Interviewer: The target is an ACT domain-containing protein from Steroidobacteraceae: MQVGNAAALRLKAVVEADPGALVRVLQFFQARNLIPRSVASERLGDEYLQIQIELDPTELADDGFRIVVSKINELPIVLAAVACD

The starting nanobody, numbered sequentially along its chain, is: QVQLQESGGGLVQAGDSLRLSCAASGRSISSYHMGWFRQAPGKEREFVAASVDFTFYADSVKGRFTISRNNAKNTVYLQMNSLKPEDTAVYYCVALPRRGGGSPVSGDREKYWGQGTQVTVSS

Predicted structure:
């Protein structure tokens, strides 16, 4: 596996728990013609969802990942989103 | 409706510390998830730190920046240590109303933004 760690672009988003929250986050990727390599959602206590998303770096330009993370943070339902290692 | 005013920005040298303050009025910050974003010239606004029921940081500032709040003073702080030139940006305080605690969510939920305070870090 060539540079497998460099091939993994991961972000973590925290949203308030709401039946539609995951769908709204996925719609963001649909609108940008991106197919996440993986999506995992888990409850954080009673009030939050943590959504972890892995993207394929070959689908993004040089600064594209930073832009994706920035744009996810602009979604009204998103409390915070960060790049992960 | 909450109103936010940042202060504490300025011009400093690399390695210095600054503490930003975000004074809220109109509503108690205990009813909000509070956070900080920043925007460097020519770049997109980016997340820095959030204080929900826990603290959450961007990797680029983790270990150097600390968000805290004082509910009695209705103020949120961002302690910024070991500042670097790449931390140069306008820093914005943000408030998002909490849905938790049994309150129904209306269709009017929005993030509220302060006016920003400039932080400039020279080498």
């Amino acid at each position: 596996m060539q540079v497998g760690n460099a091939a993994a672009l991961r972000l973590k988003a925290v949203v308030e728990a709401d039946p539609g929250a995951l769908v709204r986050v996925l719609q963001f990727f649909q609108a940008r013609n991106l197919i996440p390599r993986s999506v995992a959602s888990e409850r954080l206590g009673d009030e939050y969802l943590q959504i972890q998303i892995e993207l394929d770096p070959t689908e993004l330009a040089d600064d594209g990942f930073r832009i994706v993370v920035s744009k996810i943070n602009e979604l009204p339902i998103v409390l915070a989103a960060v790049a992960c290692d | 409706q909450v109103q936010l005013q940042e202060s504490g920005g300025g011009l400093v040298q690399a390695g210095d510390s600054l503490r930003l303050s975000c004074a809220a009025s109109g509503r108690s910050i205990s009813s909000y998830h509070m956070g900080w974003f920043r925007q460097a010239p020519g770049k997109e606004r980016e997340f820095v730190a959030a204080s929900v029921d826990f603290t959450f940081y961007a990797d680029s500032v983790k270990g150097r920046f600390t968000i805290s709040r004082n509910n009695a003073k209705n103020t949120v702080y961002l302690q910024m240590n070991s500042l670097k030139p790449e931390d140069t940006a306008v820093y914005y305080c943000v408030a998002l109303p909490r849905r938790g605690g049994g309150s129904p969510v209306s269709g009017d939920r929005e993030k509220y933004w302060g006016q920003g305070t400039q932080v400039t870090v020279s080498s």

Designer: Every structure and binding effect we discuss is inferred by computation rather than observed.

Interviewer: Does Asp53→Pro in the nanobody improve binding?

Designer: No, predicted binding is about the same. In CDR2, Asp53 hydrogen-bonds to target Tyr48 but sits near the like charge of target Glu47. Proline keeps contact with Tyr48 while shedding both the bond and the repulsion, which may cancel out. The starting design remains the current lead.

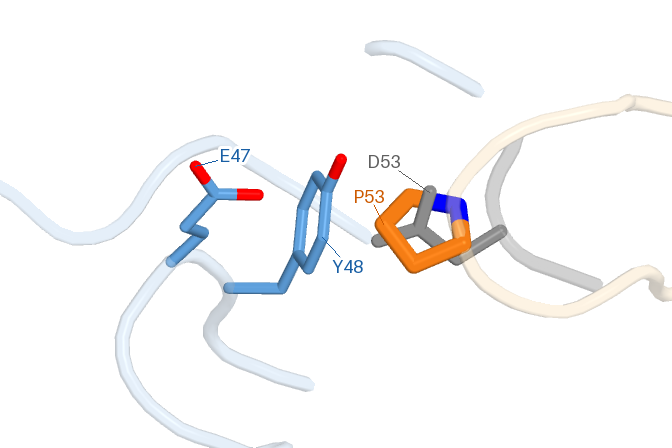
Asp53→Pro is shown near target Glu47 and Tyr48, with the old side chain gray, the new one orange and target residues blue. Dashes in these pictures mark polar contacts in a single prediction; only those that persist from model to model count as bonds in the text.

Interviewer: Say whether Pro97→Asn/Arg99→Gly, in CDR3, raises binding.

Designer: It doesn't; computed binding is flat. Position 97 loses only a glancing contact with target Glu16. Glycine gives up Arg99's salt bridge to target Asp18 but keeps the backbone hydrogen bond to Glu16, which needs no side chain.

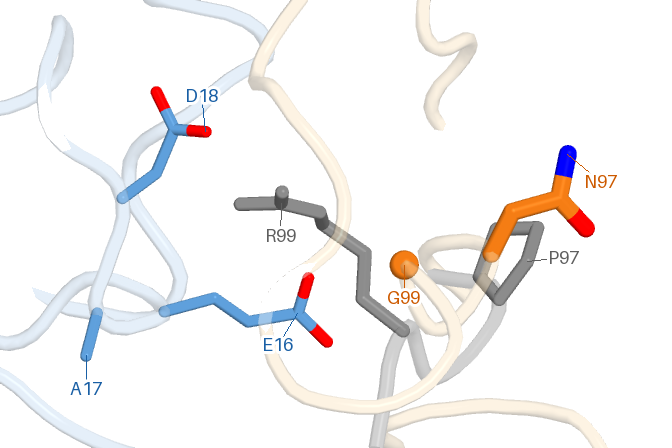
Pro97→Asn/Arg99→Gly is shown with target Glu16, Ala17 and Asp18.

Interviewer: Does Arg99→Asn alone make a better or worse binder?

Designer: Neither; it is predicted to stay comparable. Again the backbone bond to target Glu16 survives while contacts with target Ala17 and Asp18 go, suggesting that the arginine side chain adds little.

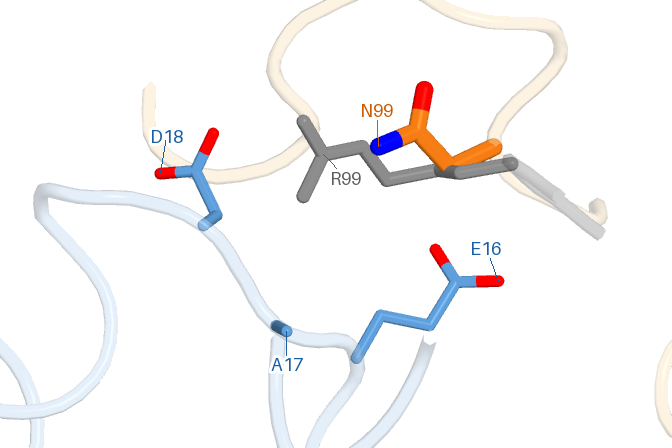
Arg99→Asn is shown with target Glu16, Ala17 and Asp18.

Interviewer: Does Lys111→Ile give the target a stronger partner?

Designer: No, an equivalent one in the model. This CDR3 lysine hydrogen-bonds to the backbone of target Asn73, Leu75 and Val78, which isoleucine's side chain cannot do. The binder's Arg109 gains a bond to the backbone of target Pro76, perhaps compensating.

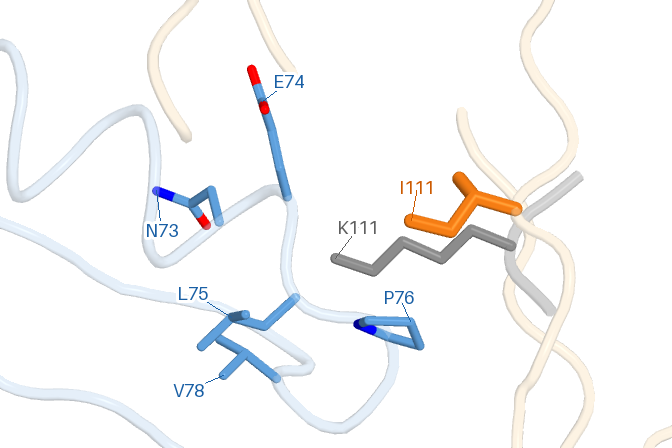
Lys111→Ile is shown with target Asn73, Leu75, Pro76 and Val78.

Interviewer: Is Pro97→Ala/Arg98→Asn an improvement?

Designer: No, a predicted regression, and the mutant cannot be placed reliably on the target. In the current lead, Arg98 of CDR3 forms a salt bridge with target Glu47. Losing it is a plausible cause, since Pro97 hardly makes contact, but the mutations aren't separated.

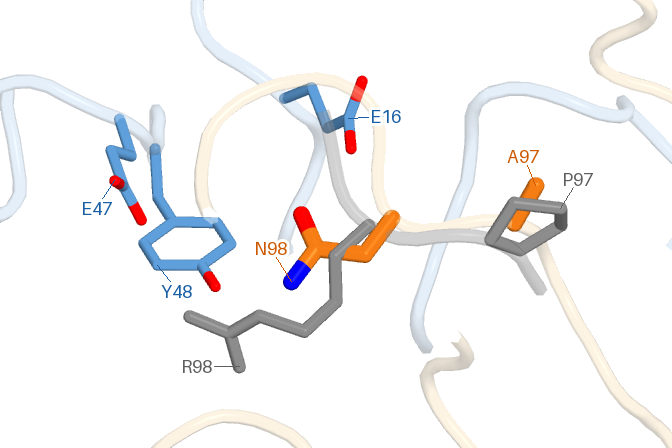
Pro97→Ala/Arg98→Asn is shown with target Glu16, Glu47 and Tyr48.

Interviewer: Does Pro97→Glu/Lys111→Arg raise binding?

Designer: No, expected binding is level. Glu97 finds no lasting partner. Arginine, another long, positive hydrogen-bond donor, reproduces lysine's bonds to the backbone of target Asn73, Leu75 and Val78.

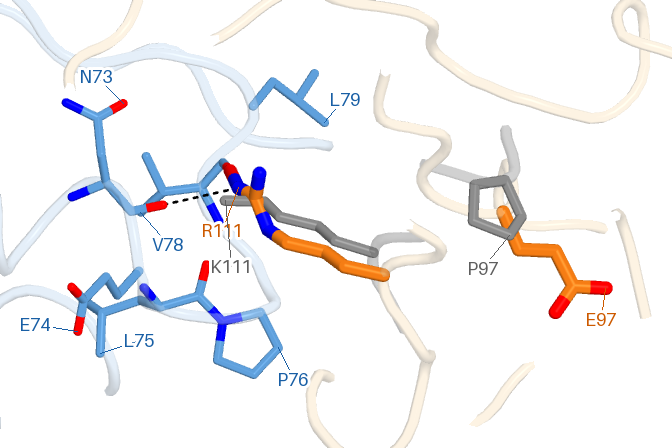
Pro97→Glu/Lys111→Arg is shown with target Asn73, Leu75 and Val78.

Interviewer: Better or worse with Leu96→Lys?

Designer: A better binder by prediction, and it becomes the current lead. At the base of CDR3, lysine's long hydrocarbon stem rests against target Leu79, as leucine did. A positive tip may suit the nearby target Glu16, but the contacts don't explain the gain. Indeed, the binder's Arg99 loses its salt bridge, and its framework Lys43 approaches the like charge of target Arg66.

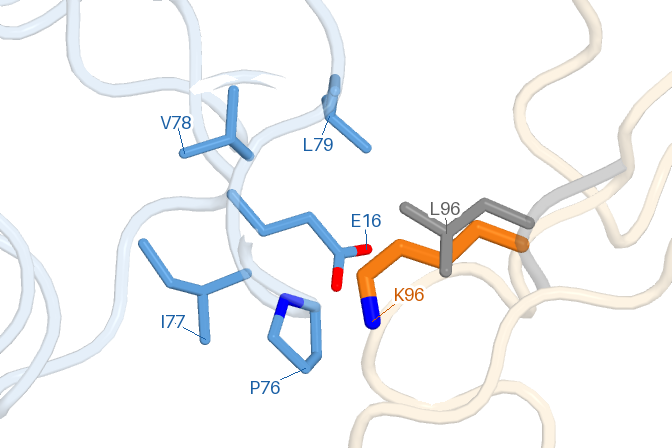
Leu96→Lys is shown with target Glu16, Pro76 and Leu79.

Interviewer: Is His33→Tyr/Arg99→Tyr a stronger partner than the current lead?

Designer: No, the prediction is a tie. In CDR1, His33 hydrogen-bonds to target Glu16 and nestles against target Tyr48 and Leu79. Tyr33 instead leans on Leu79 and bonds to its backbone. Tyr99 touches Glu16 without a hydrogen bond, while the binder's Lys96 gains a salt bridge to it, possibly offsetting the losses.

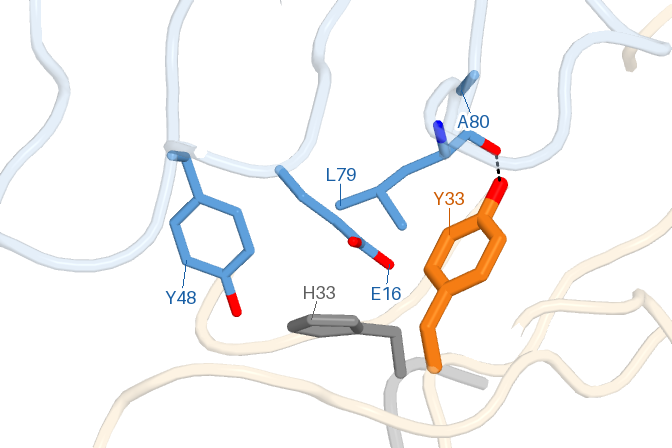
His33→Tyr is shown with target Glu16, Tyr48 and Leu79.

Interviewer: Does Asp59→Tyr/Arg99→Lys improve binding?

Designer: No, modelled binding is neither better nor worse. Asp59 in CDR2 lies near the like charge of target Asp85. Tyrosine removes that repulsion but merely grazes target Ala83. Lys99 preserves the hydrogen bonds to target Glu16 and Ala17.

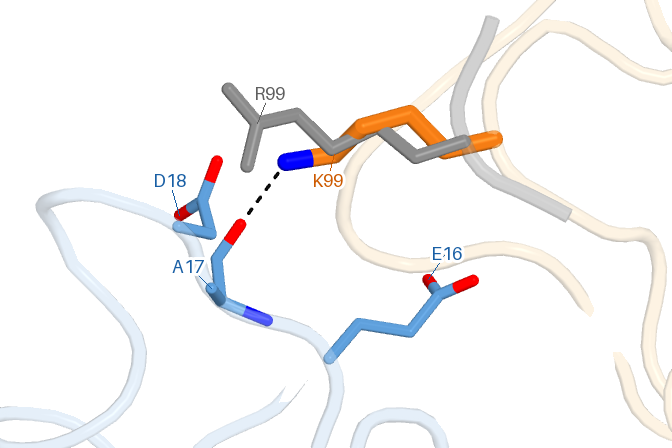
Arg99→Lys is shown with target Glu16, Ala17 and Asp18.

Interviewer: Say whether Asp53→Ala/Phe54→Arg raises binding.

Designer: It doesn't; it lowers predicted binding, and no dependable arrangement of the complex emerges. Both CDR2 residues contact target Tyr48 in the current lead. Since proline was tolerated at 53, I suspect the swap of an aromatic ring for a charge at 54, though that isn't isolated.

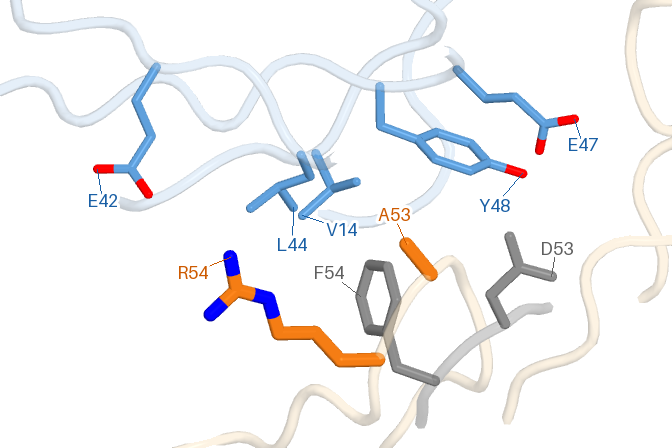
Asp53→Ala/Phe54→Arg is shown with target Leu44, Glu47 and Tyr48.

Interviewer: Is Asp59→Asn/Lys96→Ser better or worse?

Designer: Neither; it computes as comparable. Asn59 sheds the repulsion from target Asp85, while the short Ser96 only brushes target Pro76 and Leu79. The binder's Val52 picks up contact with Leu79. These shifts may balance, so a positive charge at 96 doesn't look indispensable.

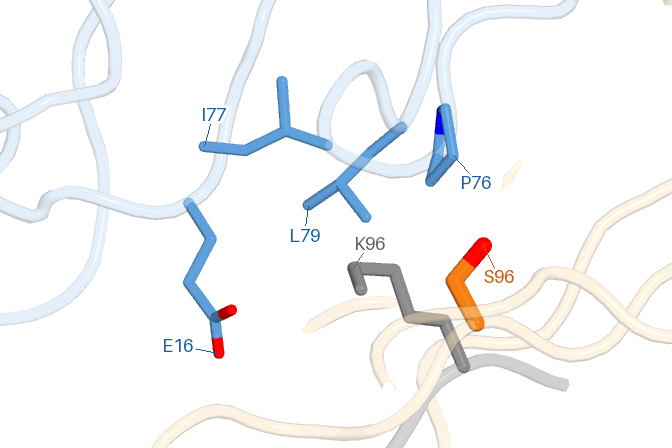
Lys96→Ser is shown with target Glu16, Pro76 and Leu79.

Interviewer: Does Asp59→Ile/Arg109→Lys make a stronger partner?

Designer: No, an equivalent one is predicted. Ile59 settles against target Ala83 and Cys84, and Lys109 in CDR3 skims target Pro76 as arginine did. Neutralizing position 59 again brings no evident gain, even with added packing.

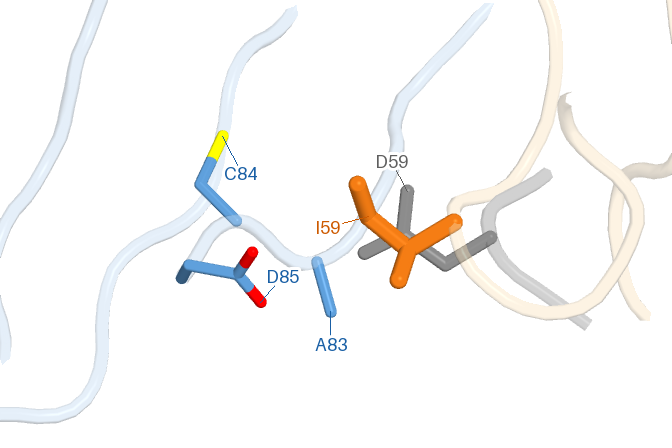
Asp59→Ile is shown with target Ala83, Cys84 and Asp85.

Interviewer: Is Arg99→Gln an improvement?

Designer: No, expected binding is essentially unchanged. Glutamine loses the hydrogen bonds to target Glu16 and Ala17, retaining only faint contacts. The binder's Lys96 forms a salt bridge with Glu16, so a neighbor may be covering for it.

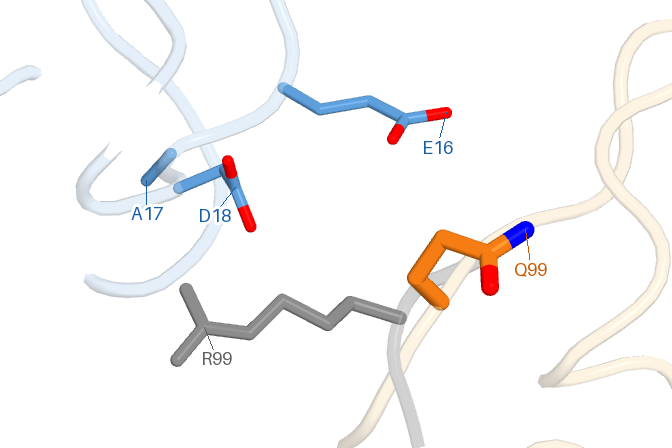
Arg99→Gln is shown with target Glu16, Ala17 and Asp18.

Interviewer: Does Asp53→Phe/Arg109→Trp raise binding?

Designer: No, it lowers computed binding. Phe53 still lies against target Tyr48 and bonds to it through the backbone, but loses aspartate's side-chain hydrogen bond. Trp109 scarcely reaches target Glu16 and Pro76. Added bulk or the lost positive charge could be responsible; the contacts don't settle it.

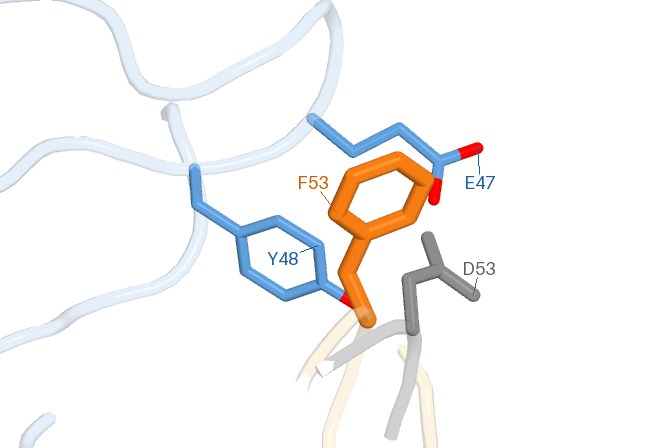
Asp53→Phe is shown with target Glu47 and Tyr48.

Interviewer: Better or worse with His33→Gly/Phe54→Leu?

Designer: A worse binder in the model, with its placement on the target uncertain. Glycine removes the ring that meets target Glu16, Tyr48 and Leu79, and leucine replaces another ring beside Tyr48. Either loss could undermine that patch.

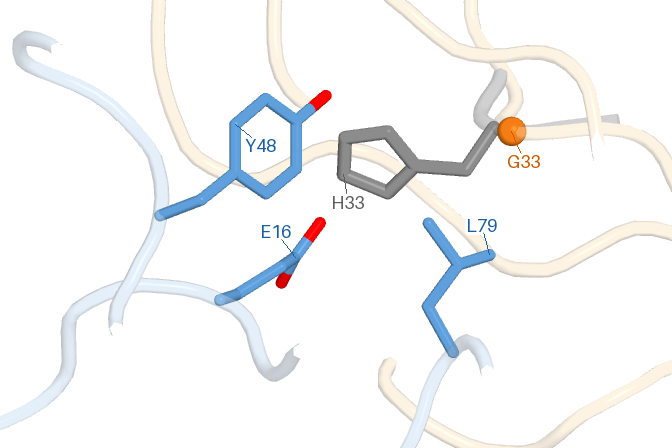
His33→Gly is shown with target Glu16, Tyr48 and Leu79.

Interviewer: Does Phe56→Ile/Pro104→Gly give the target a stronger partner?

Designer: Yes, a far stronger one by prediction, and both mutations enter the current lead. In CDR2, Ile56 covers the same target strand residues as phenylalanine, Val14 and Ala80, and the binder's Val52 gains contact with target Leu79. Position 104 in CDR3 has no persistent contact either way. A compact branched side chain may fit better, or glycine may relax the loop; neither can be credited alone.

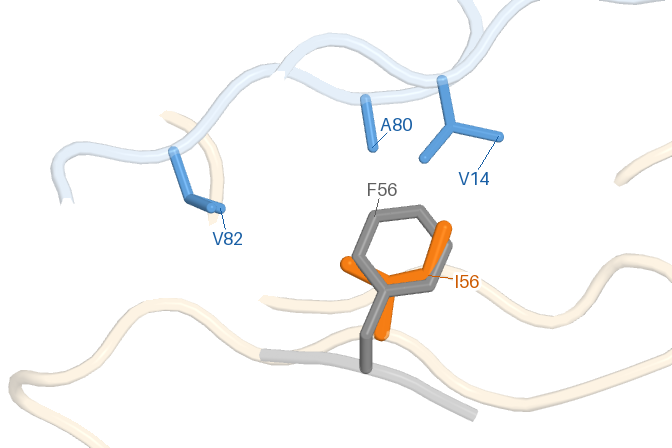
Phe56→Ile is shown with target Val14, Ala80 and Val82.

Interviewer: Does Ile56→Leu/Lys96→Pro improve on that?

Designer: No, it is a large predicted regression. Leu56 keeps target Val14 but loses Ala80. In the current lead, Lys96 touches target Leu79 and bonds to the backbone of target Pro76; proline does neither and may distort the base of CDR3. The binder's Asp53 also loses its backbone bond to target Tyr48. Either mutation could be the cause.

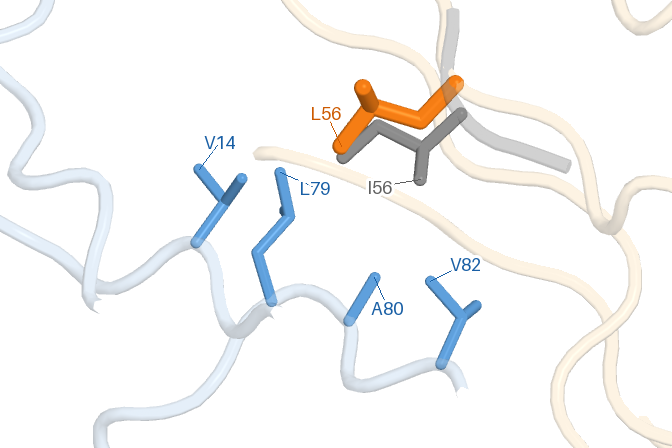
Ile56→Leu is shown with target Val14, Leu79, Ala80 and Val82.

Interviewer: Say whether Arg99→His/Lys111→Tyr raises binding.

Designer: It doesn't; modelled binding falls. His99 keeps the backbone bond to target Glu16 but loses the salt bridge to target Asp18 that this lead has regained. Tyr111 bonds to the backbone of target Glu74 in place of Asn73, Leu75 and Val78. The binder's Lys96 shifts toward the vacated sites, and its His33 and Asp53 lose contacts. Both mutated positions tolerated earlier changes, so this wider rearrangement may be the cost.

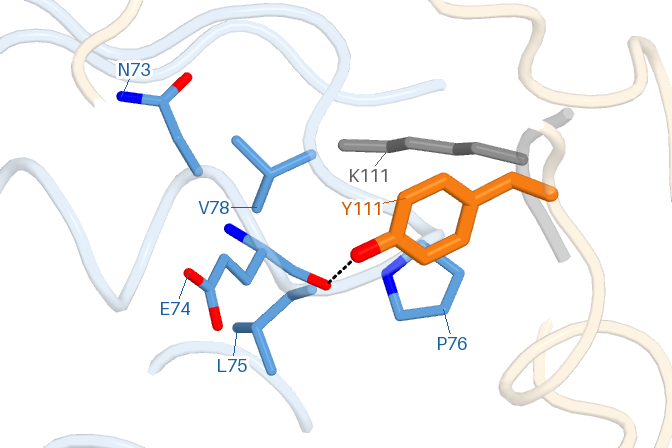
Lys111→Tyr is shown with target Asn73, Glu74, Leu75, Pro76 and Val78.

Interviewer: Does Val52→Leu/Asp59→Arg make a better or worse binder?

Designer: A better one, the predictions say, and both mutations are kept. Leu52 in CDR2 retains valine's contacts with target Tyr48 and Leu79. Arg59 turns repulsion from target Asp85 into a salt bridge, lies along target Ala83 and bonds to the backbone of target Cys84. The binder's Ile56 also reaches target Val82. Charge reversal is a plausible explanation, since neutral replacements brought no evident gain, but Leu52 may contribute.

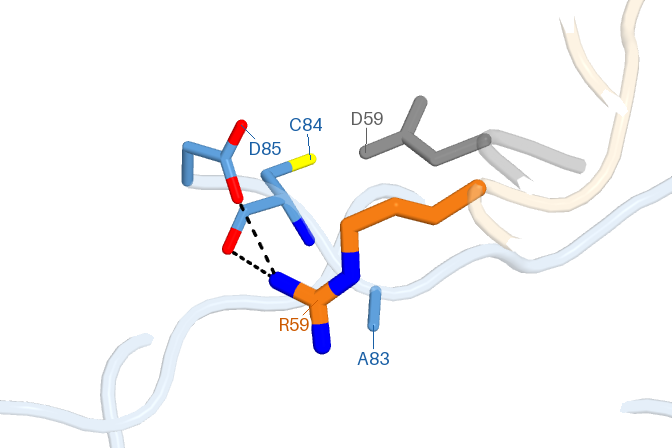
Asp59→Arg is shown with target Ala83, Cys84 and Asp85.

Interviewer: Which design is best overall?

Designer: That one, carrying Val52→Leu/Phe56→Ile/Asp59→Arg/Leu96→Lys/Pro104→Gly. It is predicted to bind far better than the start, with a confidently modelled interface.

Its sequence is: QVQLQESGGGLVQAGDSLRLSCAASGRSISSYHMGWFRQAPGKEREFVAASLDFTIYARSVKGRFTISRNNAKNTVYLQMNSLKPEDTAVYYCVAKPRRGGGSGVSGDREKYWGQGTQVTVSS

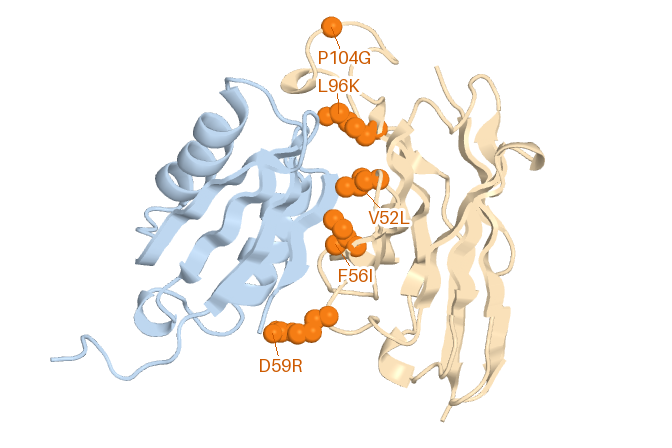
The final complex is shown with the target pale blue, the binder pale orange and side chains that differ from the start as orange spheres.

Interviewer: What does this target want from a binder?

Designer: The predictions favor a hydrophobic center with positive charges around it. The binder's Ile56 covers target Val14, Ala80 and Val82. Leu52 and the rings of His33 and Phe54 gather around target Tyr48 and Leu79, with tyrosine tolerated at 33. Framework Phe37 and Phe47 extend the contact to target Asn73.

Around that center, the favored binder pairs Arg59 with target Asp85 and Arg98 with target Glu47, while Ser106 and Arg109 engage target Glu16. Lys96 and Lys111 offer long hydrogen-bond donors to the target backbone from Asn73 to Val78. Position 99 accepts many side chains.

The predictions discourage removing the rings at 33 and 54, dropping Arg98, putting proline at 96 or leucine at 56, and adding aromatic bulk at 53, 109 or 111. Each warning comes from paired mutations, so the individual culprits remain uncertain.